Engineer: The target is a histidine kinase N-terminal domain-containing protein from Eubacteriales, possibly just one domain of it.

Target sequence: MTNTIKKISTAQTYLNNNEIEKIIEVSKSLDLMASFYEADVFIDVLSKFDDEAIVVAHGRPKEKSMYCENVIGKKALIENEPGVIKCLKTGERVRDIKALTQEYKLVKQNIQPITLDDKVLAVLIVEKDISSEVKNAFNASEDEENKN

Starting nanobody, numbered sequentially along the chain: QVQLQESGGGLVQAGGSLRLSCAASGGTRGIISMGWFRQAPGKEREFVAASIVVADITYYADSVRGRFTISRDNAKNTVYLEMNSLKPEDTAVYYCAAGTNPDNLGPDPENFDFWGQGTQVTVSS

This is the structural model for those sequences.
């Protein structure tokens, strides 16, 4: 995790060594956070090349990760994860925003900035699967329309 | 049965723009995604863009990102594809598709349950 964060951040961002070390320190708690939230947890950085987010760290819950493949180094596009880009650019926390993952799963995200001296370095993201909620909402709407 | 009707295809010069429409009718309440595929002669059908209509999320094939925009009019059950900066390589029959399973939101044609008849787009140099 630490070596990968350094490699991606050095190649893809303007972050300096102190800023990268701050991200690494936060990353040491990712697995604990994922277990506590019972959810996948990520750290993303903003690419200097194309104003897109790149995954640098992934904390997996022990028993129910939504992710089958390694997504570290993959991009998070604004059309799929608009809250991630918003938080990276503005520093504003984003809650309960819908997104489509790199594995095409529909999730709800809570996103907050990782900062040093009021500069946004990265974002911390907690994701929960909402596919069952979508199915239930569709079934409930259909039942209401079928009532006489 | 869901029926999809494409319109807006035609001939356009390279660098030009077109807007495709796809109207859905007949039992549309189960539709959770709508999208566009295209097929050039002698090639496999390829993904272009999709809208996850229940979540107001869109995604694109790399070859069209930044040039094409998918959008939806929920009142009309219609999805649009605005195609800008068209290239001769964009020449194809464009198909509208609709999916009904929230576990199958990826760009694989097998994830889409209903298909339109297609509309021809020809981009001349």
């Amino acid at each position: 995790m630490t070596n990968t964060i350094k490699k991606i951040s050095t190649a893809q961002t303007y972050l300096n060594n102190n800023e990268i070390e701050k991200i690494i320190e936060v990353s040491k708690s990712l697995d604990l956070m994922a277990s506590f939230y019972e959810a996948d947890v990520f750290i993303d950085v903003l690419s200097k090349f194309d104003d897109e987010a790149i995954v640098v760290a992934h904390g997996r819950p022990k028993e129910k990760s939504m992710y089958c493949e390694n997504v570290i180094g993959k991009k998070a596009l604004i059309e799929n994860e608009p809250g991630v880009i918003k938080c990276l650019k503005t520093g504003e926390r984003v809650r309960d925003i819908k997104a489509l993952t790199q594995e095409y799963k529909l999730v709800k995200q809570n996103i907050q900035p990782i900062t040093l001296d009021d500069k946004v370095l990265a974002v911390l993201i907690v994701e929960k699967d909402i596919s069952s909620e979508v199915k239930n909402a569709f079934n409930a709407s259909e039942d209401e329309e079928n009532k006489n | 049965q869901v029926q999809l009707q494409e319109s807006g295809g035609g001939l356009v010069q390279a660098g030009g723009s077109l807007r495709l429409s796809c109207a859905a009718s007949g039992g549309t309440r189960g539709i959770i995604s709508m999208g566009w595929f295209r097929q050039a002669p002698g090639k496999e059908r390829e993904f272009v863009a999709a809208s996850i209509v229940v979540a107001d999320i869109t995604y694109y094939a790399d070859s069209v990102r930044g040039r094409f925009t998918i959008s939806r009019d929920n009142a009309k059950n219609t999805v649009y594809l605005e195609m800008n900066s068209l290239k001769p390589e964009d020449t194809a029959v464009y198909y509208c598709a609709a999916g009904t399973n929230p576990d199958n939101l990826g760009p694989d044609p097998e994830n889409f349950d209903f298909w339109g008849q297609g509309t021809q787009v020809t981009v001349s140099s």

Analyst: All structures here are computed, and every change in binding is a model's prediction rather than a measurement.

Engineer: What does arginine in place of Thr100, in the binder's CDR3, do?

Analyst: It is expected to make little difference. Neither threonine nor arginine keeps a steady contact with the target, so the new charge has no apparent partner. The binder's Asp103 gains a hydrogen bond to target Ser131, but the starting design remains the baseline.

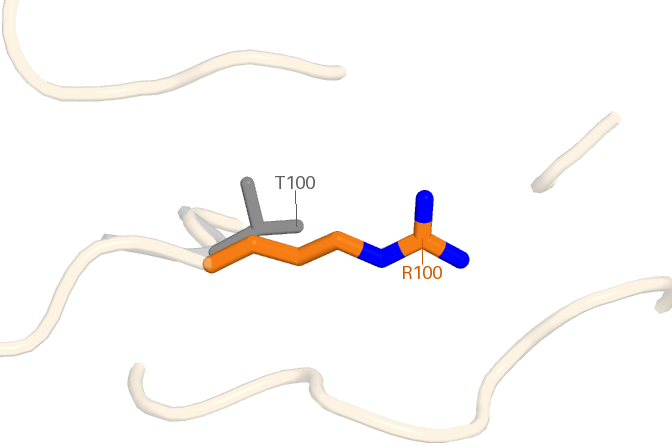
Arginine in place of binder Thr100, with the old side chain gray and the new one orange; target residues, blue in these close-ups, are too distant to be drawn. Throughout, dashed lines are the polar contacts of just the one model drawn; some don't hold up in repeat predictions, and the text doesn't count them.

Engineer: And methionine in place of Ile57, in CDR2?

Analyst: Predicted binding stays about level. Isoleucine lies against the target's Lys98, Ala99 and Leu100, while the more flexible methionine trades Lys98 for Asn80. The binder also loses Thr58's backbone hydrogen bond to target Asn80 and Leu105's contact with target Leu100. We keep isoleucine.

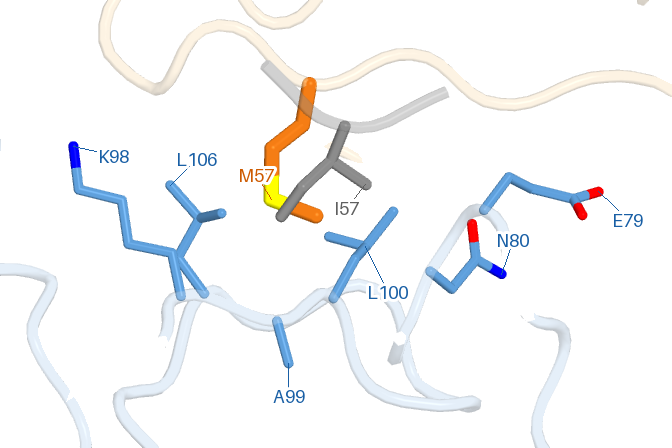
Methionine in place of binder Ile57, near target Asn80, Lys98, Ala99 and Leu100.

Engineer: What about alanine in place of Tyr59, also in CDR2?

Analyst: That is expected neither to help nor to hurt. The tyrosine ring rests on the target's Leu100 and Tyr104, whereas alanine only grazes Asn80 and Leu100, and binder Ile57 loses Leu100 too. The contacts don't explain why losing the ring costs so little. Tyrosine stays.

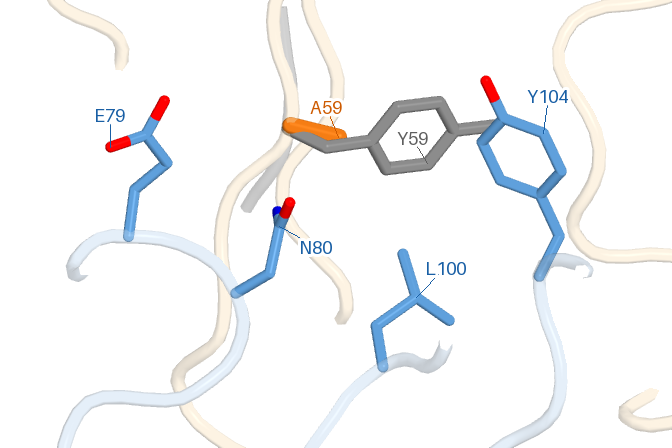
Alanine in place of binder Tyr59, with target Asn80, Leu100 and Tyr104.

Engineer: In CDR3, how does valine in place of Leu105 fare?

Analyst: No real change is expected, so the baseline holds. Leucine touches target Leu100, and the shorter valine meets target Leu106 instead. The binder's Ile52 also reaches Leu106, and its Asp103 hydrogen-bonds to target Ser131. Meanwhile binder Ile57 leaves target Lys98, and Thr58 loses its bond to target Asn80. The gains and losses may simply cancel.

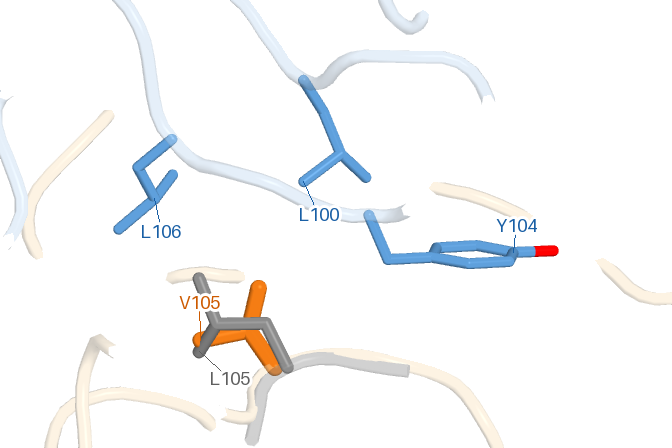
Valine in place of binder Leu105, beside target Leu100, Tyr104 and Leu106.

Engineer: What happens with glycine in place of Arg29, in CDR1?

Analyst: The variant is expected to bind about as well, and isn't adopted. Arginine forms a salt bridge with the target's Glu145, hydrogen-bonds to the Ser141 backbone and lies against Glu142. Glycine gives all that up and merely brushes target Phe138. Those polar contacts may be worth little because water competes for them.

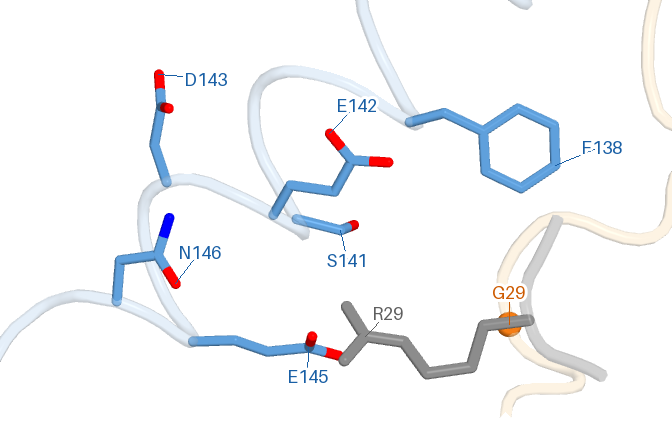
Glycine in place of binder Arg29, with target Phe138, Ser141, Glu142 and Glu145.

Engineer: And leucine in place of Pro107, in CDR3?

Analyst: This mutation is expected to help, and the variant becomes the baseline. Both residues contact target Tyr104, but leucine offers the ring a longer nonpolar side chain and frees the backbone from proline's constraint.

Other contacts shift too. The binder's Tyr60 and Gly66 gain backbone hydrogen bonds to the target's Asn80 and Glu79, respectively, while Thr58 loses its own to Asn80. Binder Tyr59 exchanges target Tyr104 for Asn80. The benefit may come from this reseating as much as from the leucine's own contact.

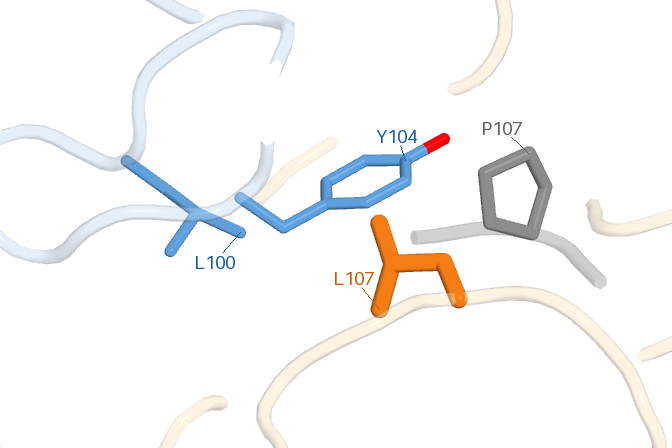
Leucine in place of binder Pro107, beside target Leu100 and Tyr104.

Engineer: On that baseline, what does histidine in place of Tyr59 do?

Analyst: It is expected to hurt badly, so tyrosine stays. Tyrosine spans the target's Asn80 and Leu100. Histidine touches Asn80 and hydrogen-bonds to it, but loses Leu100.

Binder Val54 leaves the target's Val134 and Phe138 and makes a backbone hydrogen bond to Lys98. Binder Ala55 moves from target Leu106 to Lys98, and Pro102 picks up target Val134. The new hydrogen bonds seem a poor exchange for the nonpolar contacts lost in this shift.

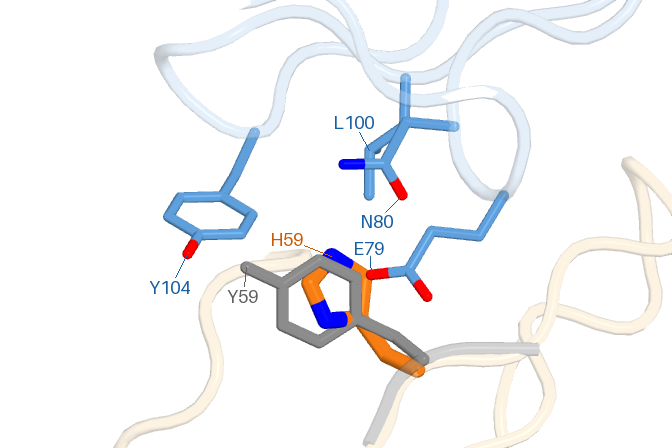
Histidine in place of binder Tyr59, with the old binder laid onto the new pose, near target Glu79, Asn80, Leu100 and Tyr104.

Engineer: How about glycine in place of Pro102, in CDR3?

Analyst: The prediction is that it hurts, and we keep proline. Its ring sits against target Lys135, which glycine hardly reaches. The binder's Asp103 also loses its close packing with that lysine, and Leu105 comes off target Leu100. Removing the side chain probably takes away useful surface and may loosen the loop.

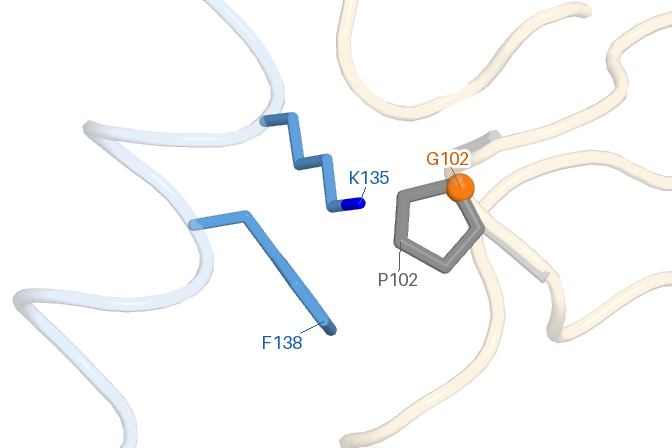
Glycine in place of binder Pro102, with target Lys135 and Phe138.

Engineer: What of leucine in place of Ile57?

Analyst: Leucine is expected to hurt, so it is dropped. It keeps the target's Lys98 and Ala99 but misses Leu100, and the binder's framework residue Arg65 loses its contact and salt bridge with target Glu79. Leucine and isoleucine are the same size, so shape probably matters here. Branching next to the backbone can't be the whole story, since unbranched methionine is tolerated in the starting design.

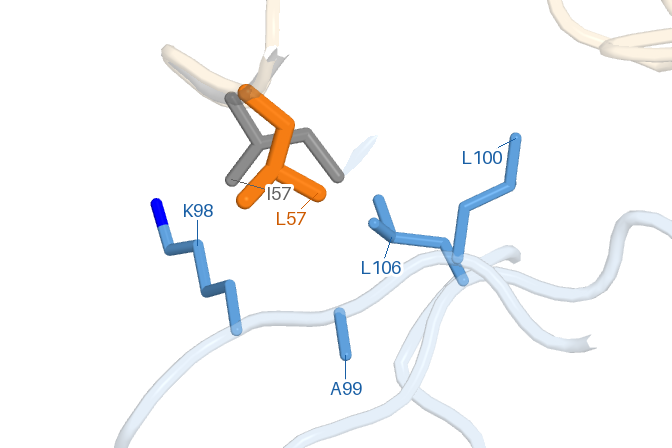
Leucine in place of binder Ile57, near target Lys98, Ala99, Leu100 and Leu106.

Engineer: And phenylalanine in place of Leu105?

Analyst: Phenylalanine is expected to help, and it joins Leu107 in the baseline. Leucine by now touches both Leu100 and Leu106 on the target, while the ring contacts only Leu106. A broad, flat side chain may cover that nonpolar spot better, though the contacts alone don't account for the gain.

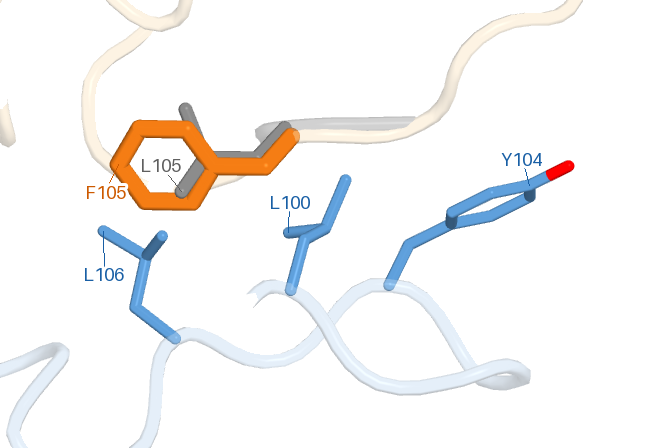
Phenylalanine in place of binder Leu105, beside target Leu100, Tyr104 and Leu106.

Engineer: What does lysine in place of Arg29 change?

Analyst: Next to nothing is expected to change. Both side chains are long and positive, and both lie against target Glu145 and form a salt bridge with it. Arginine stays.

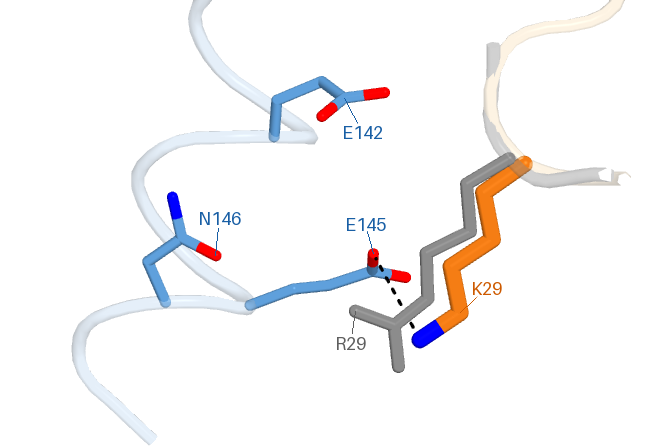
Lysine in place of binder Arg29, with target Glu142, Glu145 and Asn146.

Engineer: How does methionine in place of Tyr59 fare?

Analyst: It is expected to hurt severely, and the baseline stands. Tyrosine rests against the target's Asn80 and Leu100, but with methionine the binder can't be placed reliably, so there are no new contacts to interpret. Alanine is tolerated in the starting design, whereas histidine and methionine both come after Leu107. The tyrosine may matter more once the interface has shifted, though no variant tests that directly.

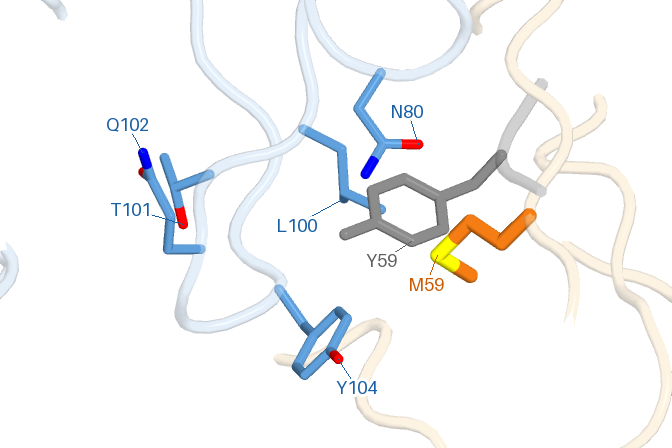
Methionine in place of binder Tyr59, with target Asn80, Leu100 and Tyr104.

Engineer: What about isoleucine in place of Val54, in CDR2?

Analyst: The expected effect is neutral. Both residues nestle against Val134 and Phe138, a nonpolar patch on a target helix. The extra carbon finds no new partner, and we keep valine.

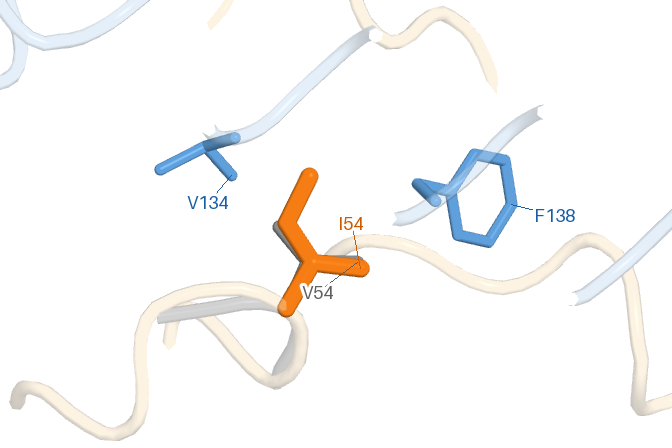
Isoleucine in place of binder Val54, beside target Val134 and Phe138.

Engineer: And isoleucine in place of Phe105?

Analyst: That is expected to hurt a great deal, so phenylalanine stays. Isoleucine still touches target Leu106, but binder Ala55 loses that residue and binder Ile57 loses target Leu100. The ring may help seat CDR2 as well as making its own contact. Valine is no better than leucine here either, so being hydrophobic doesn't seem to be enough.

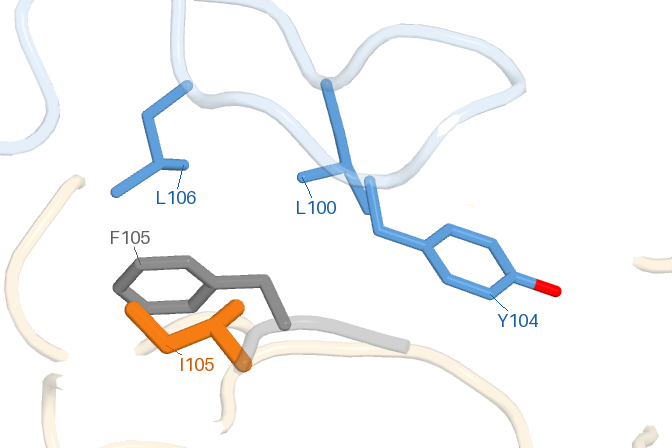
Isoleucine in place of binder Phe105, with target Leu100, Tyr104 and Leu106.

Engineer: What does glycine in place of Arg29 do on the present baseline?

Analyst: Again it is expected to leave binding much the same. Arginine's contact and salt bridge with target Glu145 disappear, and glycine only skims that residue and Phe138. Together with the lysine variant, this suggests the charge contributes little. The baseline is unchanged.

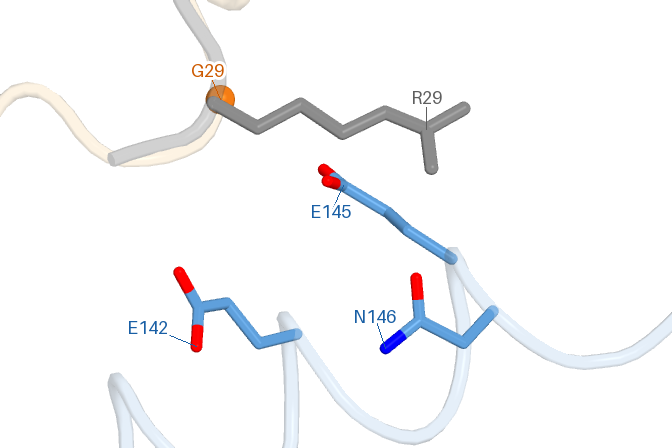
Glycine in place of binder Arg29, near target Glu142, Glu145 and Asn146.

Engineer: How about isoleucine in place of Pro102?

Analyst: It is expected to help, and it enters the baseline alongside Phe105 and Leu107. Like proline at this stage, isoleucine contacts the target's Lys135 and Phe138. Its larger nonpolar side chain may fit better against the lysine's carbon chain and the aromatic ring, which agrees with glycine's predicted loss.

Elsewhere the changes are mixed. Binder Arg65 gains a salt bridge with target Asp51, but loses its hydrogen bond to that residue's backbone and its salt bridge with Glu79. Binder Ile57 leaves target Leu100, and binder Asp62 comes close to the like charge of target Glu52.

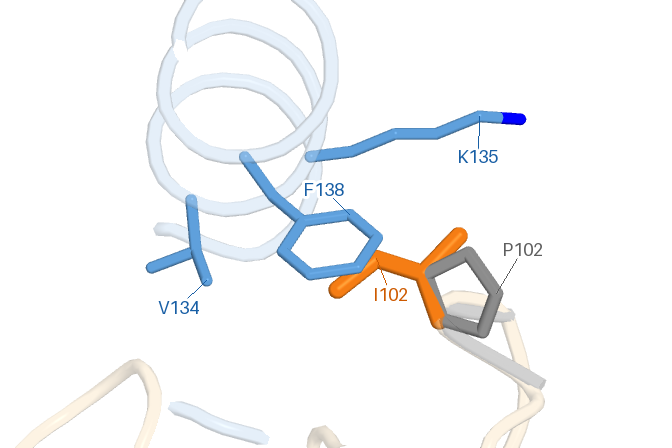
Isoleucine in place of binder Pro102, beside target Val134, Lys135 and Phe138.

Engineer: What happens with valine in place of Gly30, in CDR1?

Analyst: No appreciable change is expected. Glycine makes only glancing contact with target Phe138, and valine does no more, so the added nonpolar surface seems to go unused. Glycine stays.

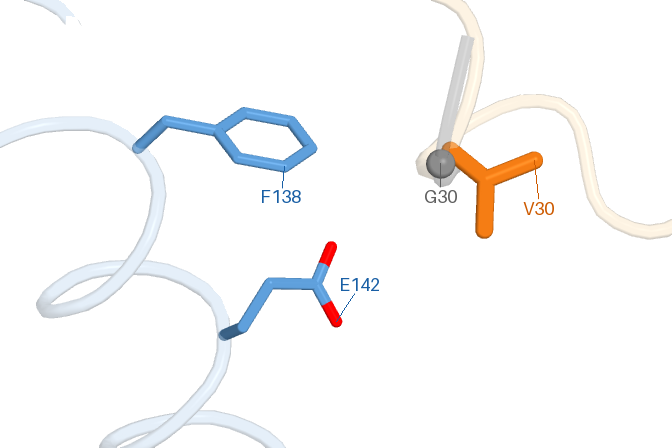
Valine in place of binder Gly30, with target Phe138 and Glu142.

Engineer: And glutamine in place of Asp103, in CDR3?

Analyst: This one is expected to hurt, and we keep aspartate. It forms a salt bridge with target Lys135, whereas neutral glutamine just lies against the lysine. The charge pairing probably matters here, although glutamine's extra length could also play a part.

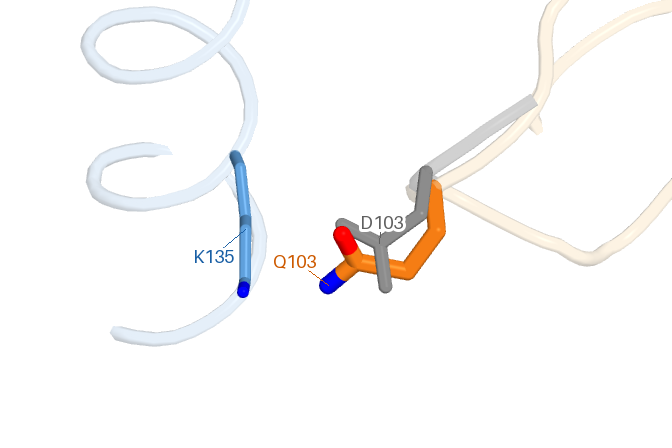
Glutamine in place of binder Asp103, beside target Lys135.

Engineer: Which design is best overall?

Analyst: The one with isoleucine in place of Pro102, phenylalanine in place of Leu105 and leucine in place of Pro107, all in CDR3. It is predicted to bind far better than the starting design, with a confidently modelled interface.

Its sequence: QVQLQESGGGLVQAGGSLRLSCAASGGTRGIISMGWFRQAPGKEREFVAASIVVADITYYADSVRGRFTISRDNAKNTVYLEMNSLKPEDTAVYYCAAGTNIDNFGLDPENFDFWGQGTQVTVSS

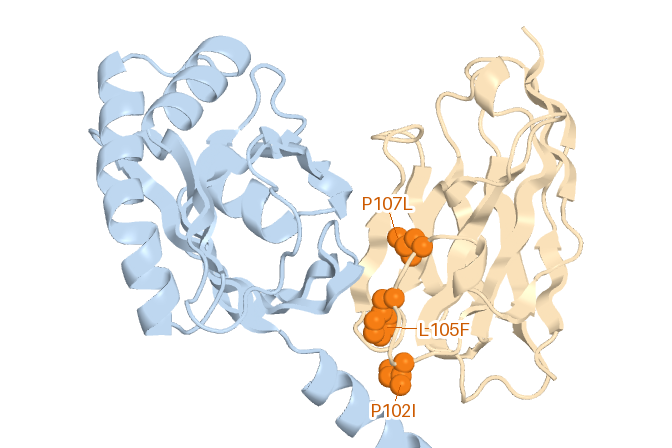
The whole final complex, with the target pale blue, the binder pale orange and the side chains that differ from the start as orange spheres.

Engineer: What does this target want from a binder?

Analyst: The predictions favor well-shaped nonpolar side chains in CDR3: isoleucine at 102 against the target's Lys135 and Phe138, phenylalanine at 105 against its Leu106, and leucine at 107 against its Tyr104. They also favor aspartate at binder position 103, paired with target Lys135.

In CDR2, they favor keeping Tyr59 against the target's Asn80 and Leu100, Ile57 against its Lys98 and Ala99, and valine or isoleucine at 54 against its Val134 and Phe138. The framework's Tyr60, Arg65 and Gly66 add polar contacts around the target's Asp51, Glu52, Glu79 and Asn80, though no mutation tests them directly.

The mutations tried at binder positions 29, 30 and 100 make little predicted difference. The predictions argue against glycine at 102, glutamine at 103 and leucine at 57, and most strongly against histidine or methionine at 59 and isoleucine in place of Phe105.